Interviewer: The target is ribosomal protein L25 from Clostridium cadaveris, and the binder is a 92-residue minibinder.
Target sequence: MEAKTFKVYQRTKNEKINQLRKNKEIPCVIYGKSLEQSLLIKIDKSELIRMLNSKNVNSLITFRLNRKRLKCLIKEVQKDNNHDILHIDLLCLNKKKVVI
Starting binder sequence: DLKLVGQLKFDKKKNEFVIDSKKEISSDVLGKAYVLKDGTITLFDTKGKLLATDKIQNDDNNGIGSVQMKTPKGTFFARKKRDETVRIFLIE

Structure prediction before any mutation:
């Protein structure tokens, strides 16, 4: 369970990509029926690498945002021309409505 | 999980997004979609009734953006990519 839980932080749309890259953070969006609005989040690159090196990238992954647990599938990974990850799309499959 | 129901590409001459000619809207719930340069997105059902209007917000500074839209006919997710395509999904 702990190996499948990855800590993420909420971000604002005004945070610049260059600042995220300097801080070694990858922007993500979480969306899904259980969310009223999509969530702008960021994940540390070390956590992302740990997630991608686990063999469960095609399965349900649990993210921790503050005290909330979001069970998501990775739906898309956007990369630049150097194959560096720019952004990740996460589909939240929680059955119960999640607020904030 | 996600069903692709529409795709648009930015037309520089018209200064607006237009239906990608190779990707017609194929949905029994979504009839038409309009996307403006500023990211305003408007969805109509197959009977021409307004489903939602919202704005695709950039997720980063490089033109990647998205919006989730809850409607009476379902929850849609629109993804704008750096190549200036907009894909519209129905979340099932």
């Amino acid at each position: 369970m702990e190996a499948k839980t990855f800590k993420v932080y909420q971000r604002t749309k005004n945070e610049k990509i260059n600042q995220l890259r300097k801080n070694k953070e990858i922007p993500c969006v979480i969306y899904g029926k259980s969310l009223e609005q999509s969530l702008l989040i960021k994940i540390d690159k070390s956590e992302l690498i740990r997630m991608l090196n686990s063999k469960n990238v095609n399965s349900l992954i649990t993210f921790r945002l503050n005290r909330k647990r979001l069970k998501c599938l990775i739906k898309e990974v956007q990369k630049d021309n150097n194959h560096d990850i720019l952004h990740i799309d996460l589909l939240c499959l929680n059955k119960k409505k999640v607020v904030i | 999980d996600l069903k692709l129901v529409g795709q648009l590409k930015f037309d520089k001459k018209k200064n607006e997004f237009v239906i990608d000619s190779k990707k017609e809207i194929s949905s029994d719930v979504l009839g038409k979609a309009y996307v403006l340069k500023d990211g305003t997105i408007t969805l109509f059902d197959t009977k021409g009734k307004l489903l939602a209007t919202d704005k695709i917000q950039n997720d980063d500074n490089n033109g990647i953006g998205s919006v989730q839209m809850k409607t009476p006919k379902g929850t849609f997710f629109a993804r704008k990519k750096r190549d200036e395509t907009v894909r519209i999904f129905l979340i099932e």

Designer: Structures and outcomes here are both computed by a structure prediction model, not measured, and real binding may differ.

Interviewer: The first mutant combines N62D, in a binder loop, with K81Y, on strand 7. How does it compare with the starting design?

Designer: It is predicted to be beneficial, so it becomes the reference. The binder's K81 forms a salt bridge with the target's E76; Y81 replaces that with a hydrogen bond and also packs against E76. At 62, the aspartate makes fuller contact with the target's L86 than the asparagine does. Tyrosine probably suits this spot because it offers both polarity and a broad aromatic surface, though the two mutations are not separated.

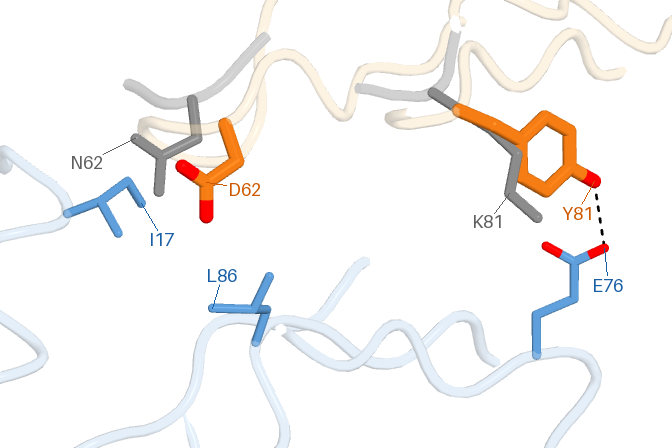
Close-up of K81Y and N62D, with old side chains gray, new ones orange, and the target's I17, E76 and L86 blue. The close-ups each come from a single predicted structure, whose polar contacts are dashed; the text follows the consensus of the predictions, so the two can differ.

Interviewer: Next come Q68G on strand 6 and I91Y on strand 8. What happens?

Designer: This mutant is predicted to be strongly deleterious, and the reference stays. The model no longer settles on a convincing placement for the binder, so there are no new contacts to interpret. In the reference, Q68's side chain hydrogen-bonds to the backbone of the target's G32 and L35, while I91 packs against Y31 and K33. Glycine has no side chain to make those hydrogen bonds, which may contribute, but I91Y could matter as well.

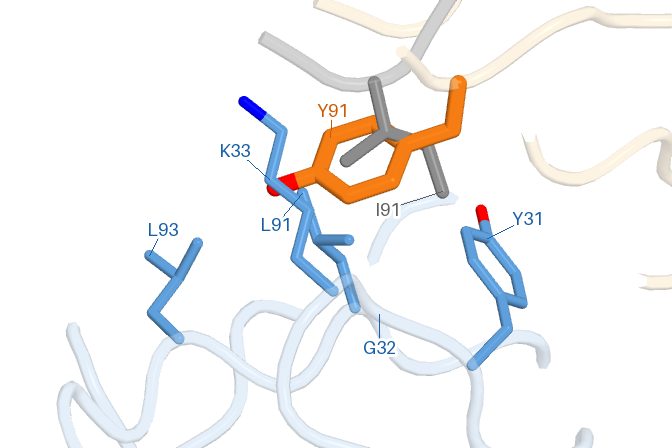
Close-up of I91Y, showing the target's Y31, G32, K33, L91 and L93.

Interviewer: What about Y34K on strand 3 with T71I on strand 6?

Designer: The pair is predicted to be advantageous and is carried forward. Neither position has a steady contact with the target, before or after. The only gain listed is at the binder's I91, which now also packs against the target's G32. That is too little to explain the improvement.

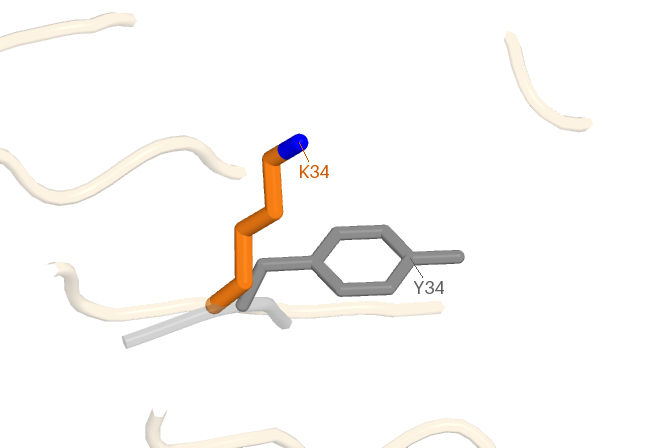
Close-up of Y34K, where no target residue is close enough to be drawn.

Interviewer: Then K70L on strand 6 and R79Y on strand 7?

Designer: Together they are predicted to be severely damaging, so the reference is unchanged. Again the model finds no dependable pose. The reference has K70 hydrogen-bonding through its side chain to the backbone of the target's K33 and L35, and R79 in a salt bridge with the target's D89. Neither leucine nor tyrosine carries the positive charge being removed, a plausible reason for the drop, but the mutant cannot say which loss weighs more.

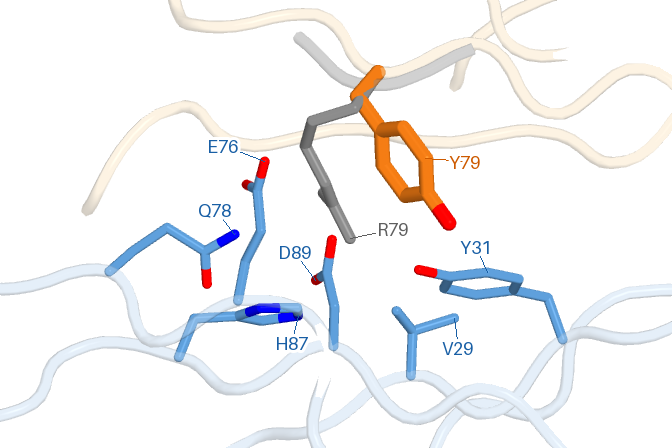
Close-up of R79Y, laid onto the earlier design's pose, with the target's V29, Y31, E76, Q78, H87 and D89.

Interviewer: Staying on strand 7, how do F77H and Y81E fare?

Designer: This mutant is predicted to bind more weakly than the reference, which is kept. H77 still packs against the target's Y31, as F77 does. Y81, however, gives up its hydrogen bond and packing with E76, and E81 makes only slight contact with Q78. Placing a glutamate near the target's own glutamate probably invites repulsion. Nearby, D59 gains a salt bridge with the target's R11 but loses its packing on H87.

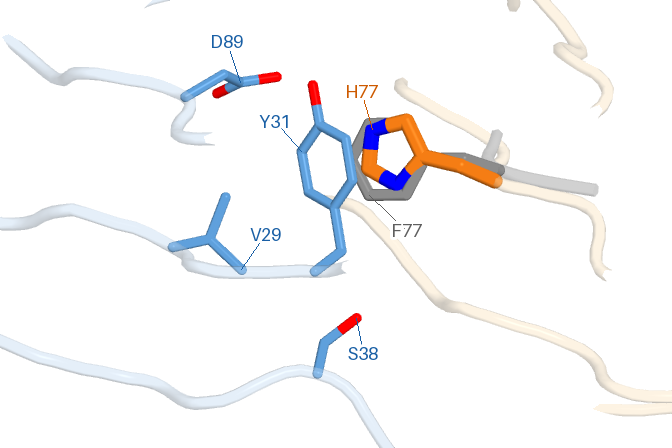
Close-up of F77H, with the target's V29, Y31, S38 and D89.

Interviewer: And D60E in the loop, paired with R79A?

Designer: The prediction is strongly deleterious, and the reference remains in place. No reliable pose survives. D60 packs against the target's I17 in the reference, and R79 holds its salt bridge with D89. Alanine cannot replace that charge, whereas D60E preserves the charge at its position. This makes the lost salt bridge a reasonable suspect, not a proven cause.

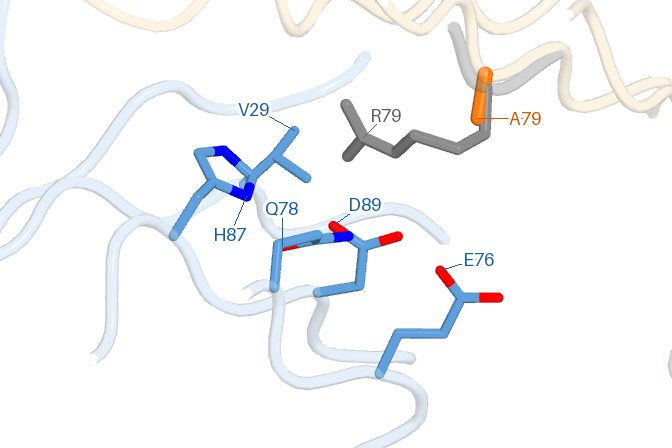
Close-up of R79A, laid onto the earlier design's pose, with the target's V29, E76, Q78, H87 and D89.

Interviewer: Now Q57E, in a loop, with S66G on strand 6?

Designer: They are predicted to be neutral, so the reference does not change. E57 forms a salt bridge with the target's R11, where Q57 has only a light touch on K13. Meanwhile D59 shifts its contacts from R11 and H87 to I17. The gains and losses may roughly cancel. S66 and its glycine replacement both make only minor contact with the target.

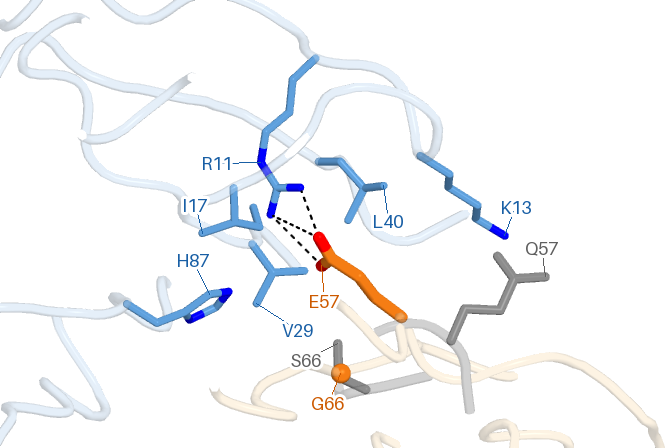
Close-up of Q57E and S66G, with the target's R11, K13, I17, V29, L40 and H87.

Interviewer: What do G6L on strand 1 and P72E in a loop do?

Designer: This mutant is predicted to bind more tightly and becomes the reference. Neither residue steadily contacts the target in either version. Elsewhere, the binder's D60 gains a salt bridge with the target's R21, while D59 ends up near D89, an unhelpful pairing of like charges. These mixed changes do not clearly account for the benefit.

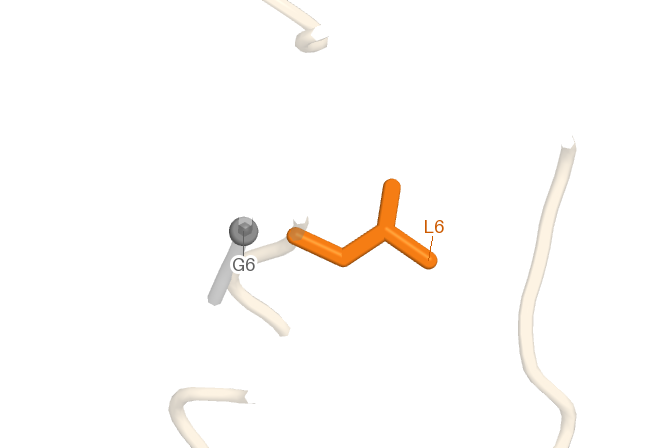
Close-up of G6L, where no target residue is close enough to be drawn.

Interviewer: Does Q57E behave differently when it comes with I19Y, on strand 2?

Designer: This combination is predicted to be damaging, and the reference holds. Here E57 has no steady target contact, so the earlier salt bridge with R11 does not reappear. Position 19 touches nothing on the target before or after. The binder's R82 also stops packing on L86, which fits a weaker interface, but the contacts do not show which mutation is responsible.

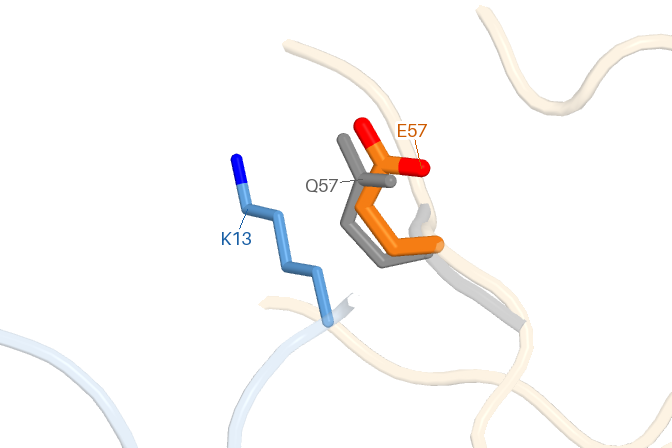
Close-up of Q57E, with the target's K13.

Interviewer: Consider N61R in the loop, along with R79Y again.

Designer: It is predicted to be highly deleterious, leaving the reference as it was. The model loses confidence in the pose once more. N61 only brushes the target's I17 and N18 in the reference, while R79 has a salt bridge with D89. Tyrosine cannot restore that charge pairing, a likely contributor, although N61R is also present.

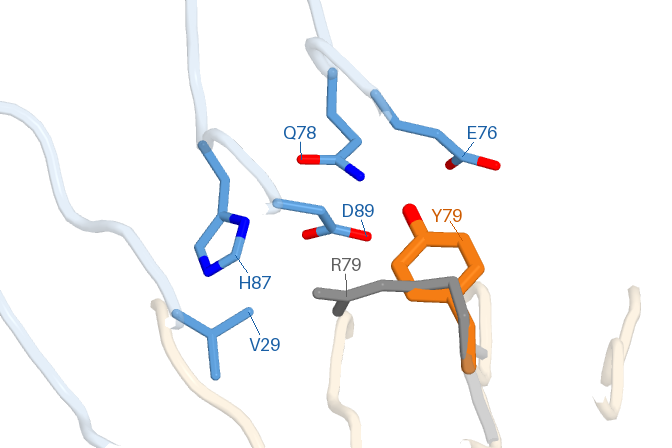
Close-up of R79Y, laid onto the earlier design's pose, with the target's V29, E76, Q78, H87 and D89.

Interviewer: Could larger side chains help? This mutant has D60Y and N61W in the loop, plus Q68V on strand 6.

Designer: It is predicted to bind more weakly, so the reference stays. Y60 reaches the target's I17, P27, L86 and H87, and W61 packs against I17, so there is more contact in the loop. Against that, D60's salt bridge with R21 disappears, as do Q68's hydrogen bonds to the backbone of G32 and L35. Valine's side chain cannot form hydrogen bonds, so added bulk may not repay the lost polar contacts.

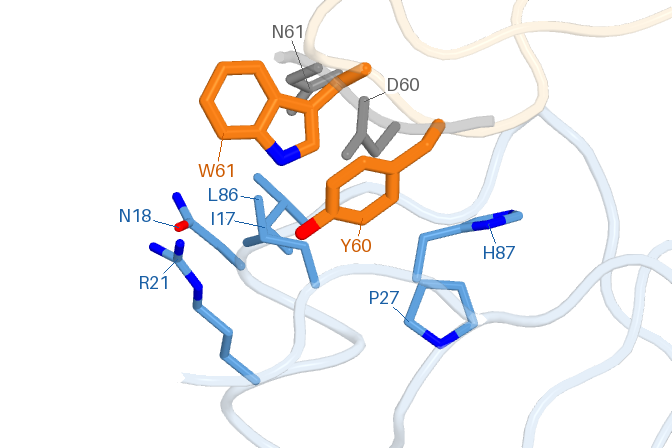
Close-up of D60Y and N61W, with the target's I17, N18, R21, P27, L86 and H87.

Interviewer: What follows from D59Q in the loop and Q68R on strand 6?

Designer: The mutant is predicted to be severely damaging, and the reference is retained. No trustworthy pose remains. In the reference, D59 hydrogen-bonds to and packs on the target's H87, though it also sits near the like-charged D89. Q68 keeps its two backbone partners, G32 and L35. Arginine is larger and charged, so it may not fit glutamine's role, but D59Q could share the blame.

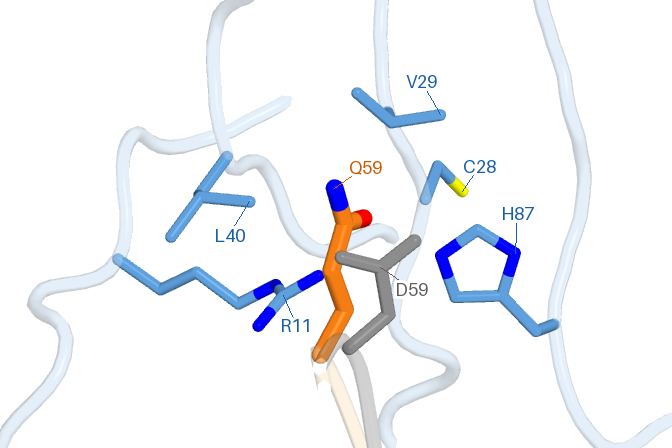
Close-up of D59Q, laid onto the earlier design's pose, with the target's R11, C28, V29, L40 and H87.

Interviewer: Then a triple mutant: D60N, D62E and E92N, all in loops.

Designer: It is predicted to be beneficial and becomes the reference. D60 and D62 both give up salt bridges with the target's R21. N60 has only light contacts, while the longer E62 packs against I17 and L86. T75 also packs on the target's K33, and position 92 barely changes. E62's added reach may help offset the lost charge pairing, but the three mutations are not tested apart.

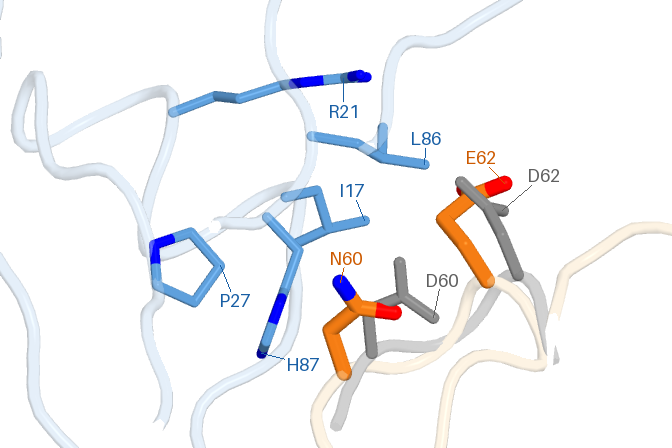
Close-up of D60N and D62E, with the target's I17, R21, P27, L86 and H87.

Interviewer: How about L2F on strand 1, with R82E and N92S in loops?

Designer: This one is predicted to be strongly deleterious, so the reference is untouched. F2 packs on the target's Y31, K75 and L91 just as L2 does, and position 92 is little altered. The clearest loss is at R82, whose side chain hydrogen-bonds to the backbone of K79 and packs on L86; E82 has no steady contact. Reversing the charge there is a plausible cause, but not an isolated one.

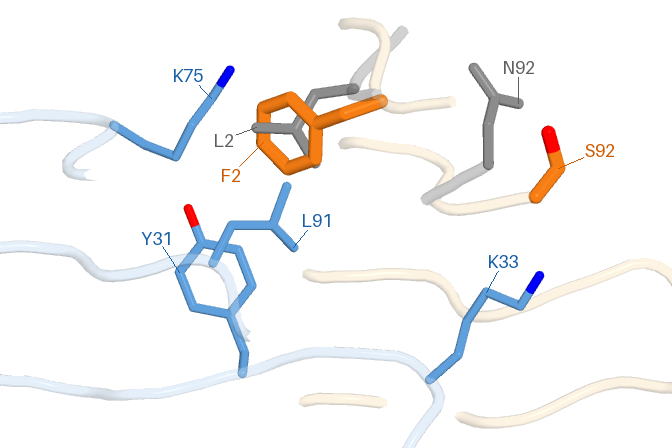
Close-up of L2F and N92S, with the target's Y31, K33, K75 and L91.

Interviewer: And L6M on strand 1 with K23S in a loop?

Designer: The pair is predicted to be tolerated, with no real change, so the reference is kept. Neither position steadily touches the target in either version. Methionine is also hydrophobic, which may be why it can stand in for leucine.

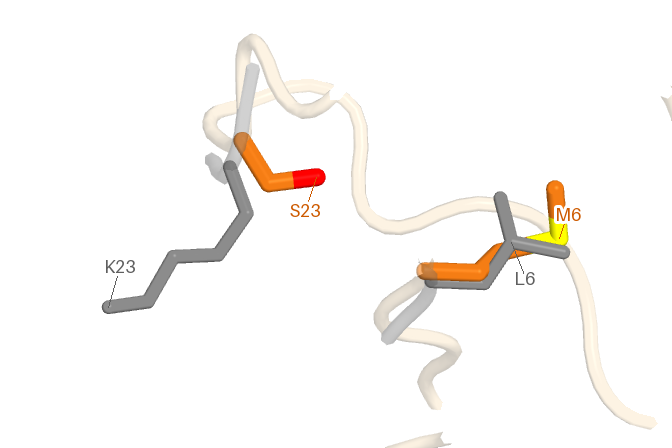
Close-up of L6M and K23S, where no target residue is close enough to be drawn.

Interviewer: What if R82S is joined by I91K?

Designer: That is predicted to be severely damaging, and the reference survives. The pose is no longer convincing. The reference relies on R82 for contacts with K79 and L86, and on I91 for packing against Y31 and K33. Lysine puts a positive charge where a hydrophobic residue meets the target's own lysine, a likely problem, while serine is much shorter than arginine.

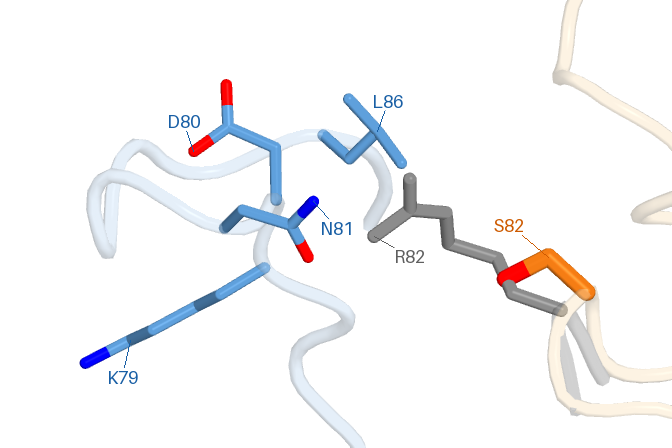
Close-up of R82S, laid onto the earlier design's pose, with the target's K79, D80, N81 and L86.

Interviewer: Finally, N60D and N61D, side by side in the loop?

Designer: They are predicted to be deleterious, so the reference stands. Both aspartates pack on the target's I17, but N61's packing on K16 is lost. With D59 and E62 on either side, the mutant has four acidic residues in a row, and their mutual repulsion may outweigh the new contacts.

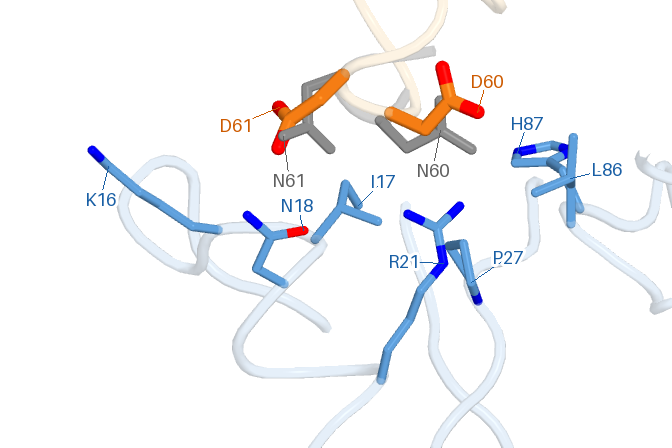
Close-up of N60D and N61D, with the target's K16, I17, N18, R21, P27, L86 and H87.

Interviewer: Which design comes out best?

Designer: The D60N, D62E, E92N mutant, which also carries K81Y, Y34K, T71I, G6L and P72E. It is predicted to be far better than the starting design, with a confident modelled interface.
Best binder sequence: DLKLVLQLKFDKKKNEFVIDSKKEISSDVLGKAKVLKDGTITLFDTKGKLLATDKIQNDNNEGIGSVQMKIEKGTFFARKYRDETVRIFLIN

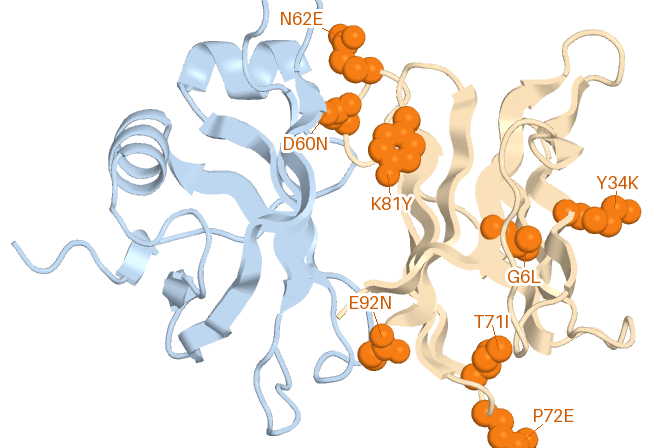
The whole complex, with the target pale blue, the binder pale orange, and side chains that differ from the start shown as orange spheres.

Interviewer: What does this target seem to want from a binder?

Designer: The predictions favor a hydrophobic patch around the target's Y31, served by the binder's L2, F77 and I91. Both replacements at 91, tyrosine and lysine, come in strongly deleterious mutants, so isoleucine looks worth keeping. Beside it, Q68 and K70 supply side chains that hydrogen-bond to the target's backbone at G32, K33 and L35. Glycine, valine and arginine at 68 all appear in losing mutants.

On strand 7, the predictions favor a positive charge at 79 to meet D89, and a tyrosine at 81 to meet E76; an acid at 81 is best avoided. R82 also seems valuable for reaching K79 and L86.

In the loop, D59 engages R11 and H87, while N60 and E62 belong to the best combination. More bulk or more acid at 60 and 61 is not favored. Because every mutant combines mutations, these are patterns, not isolated effects. Some gains also come at positions that never touch the target, so contacts alone do not tell the whole story.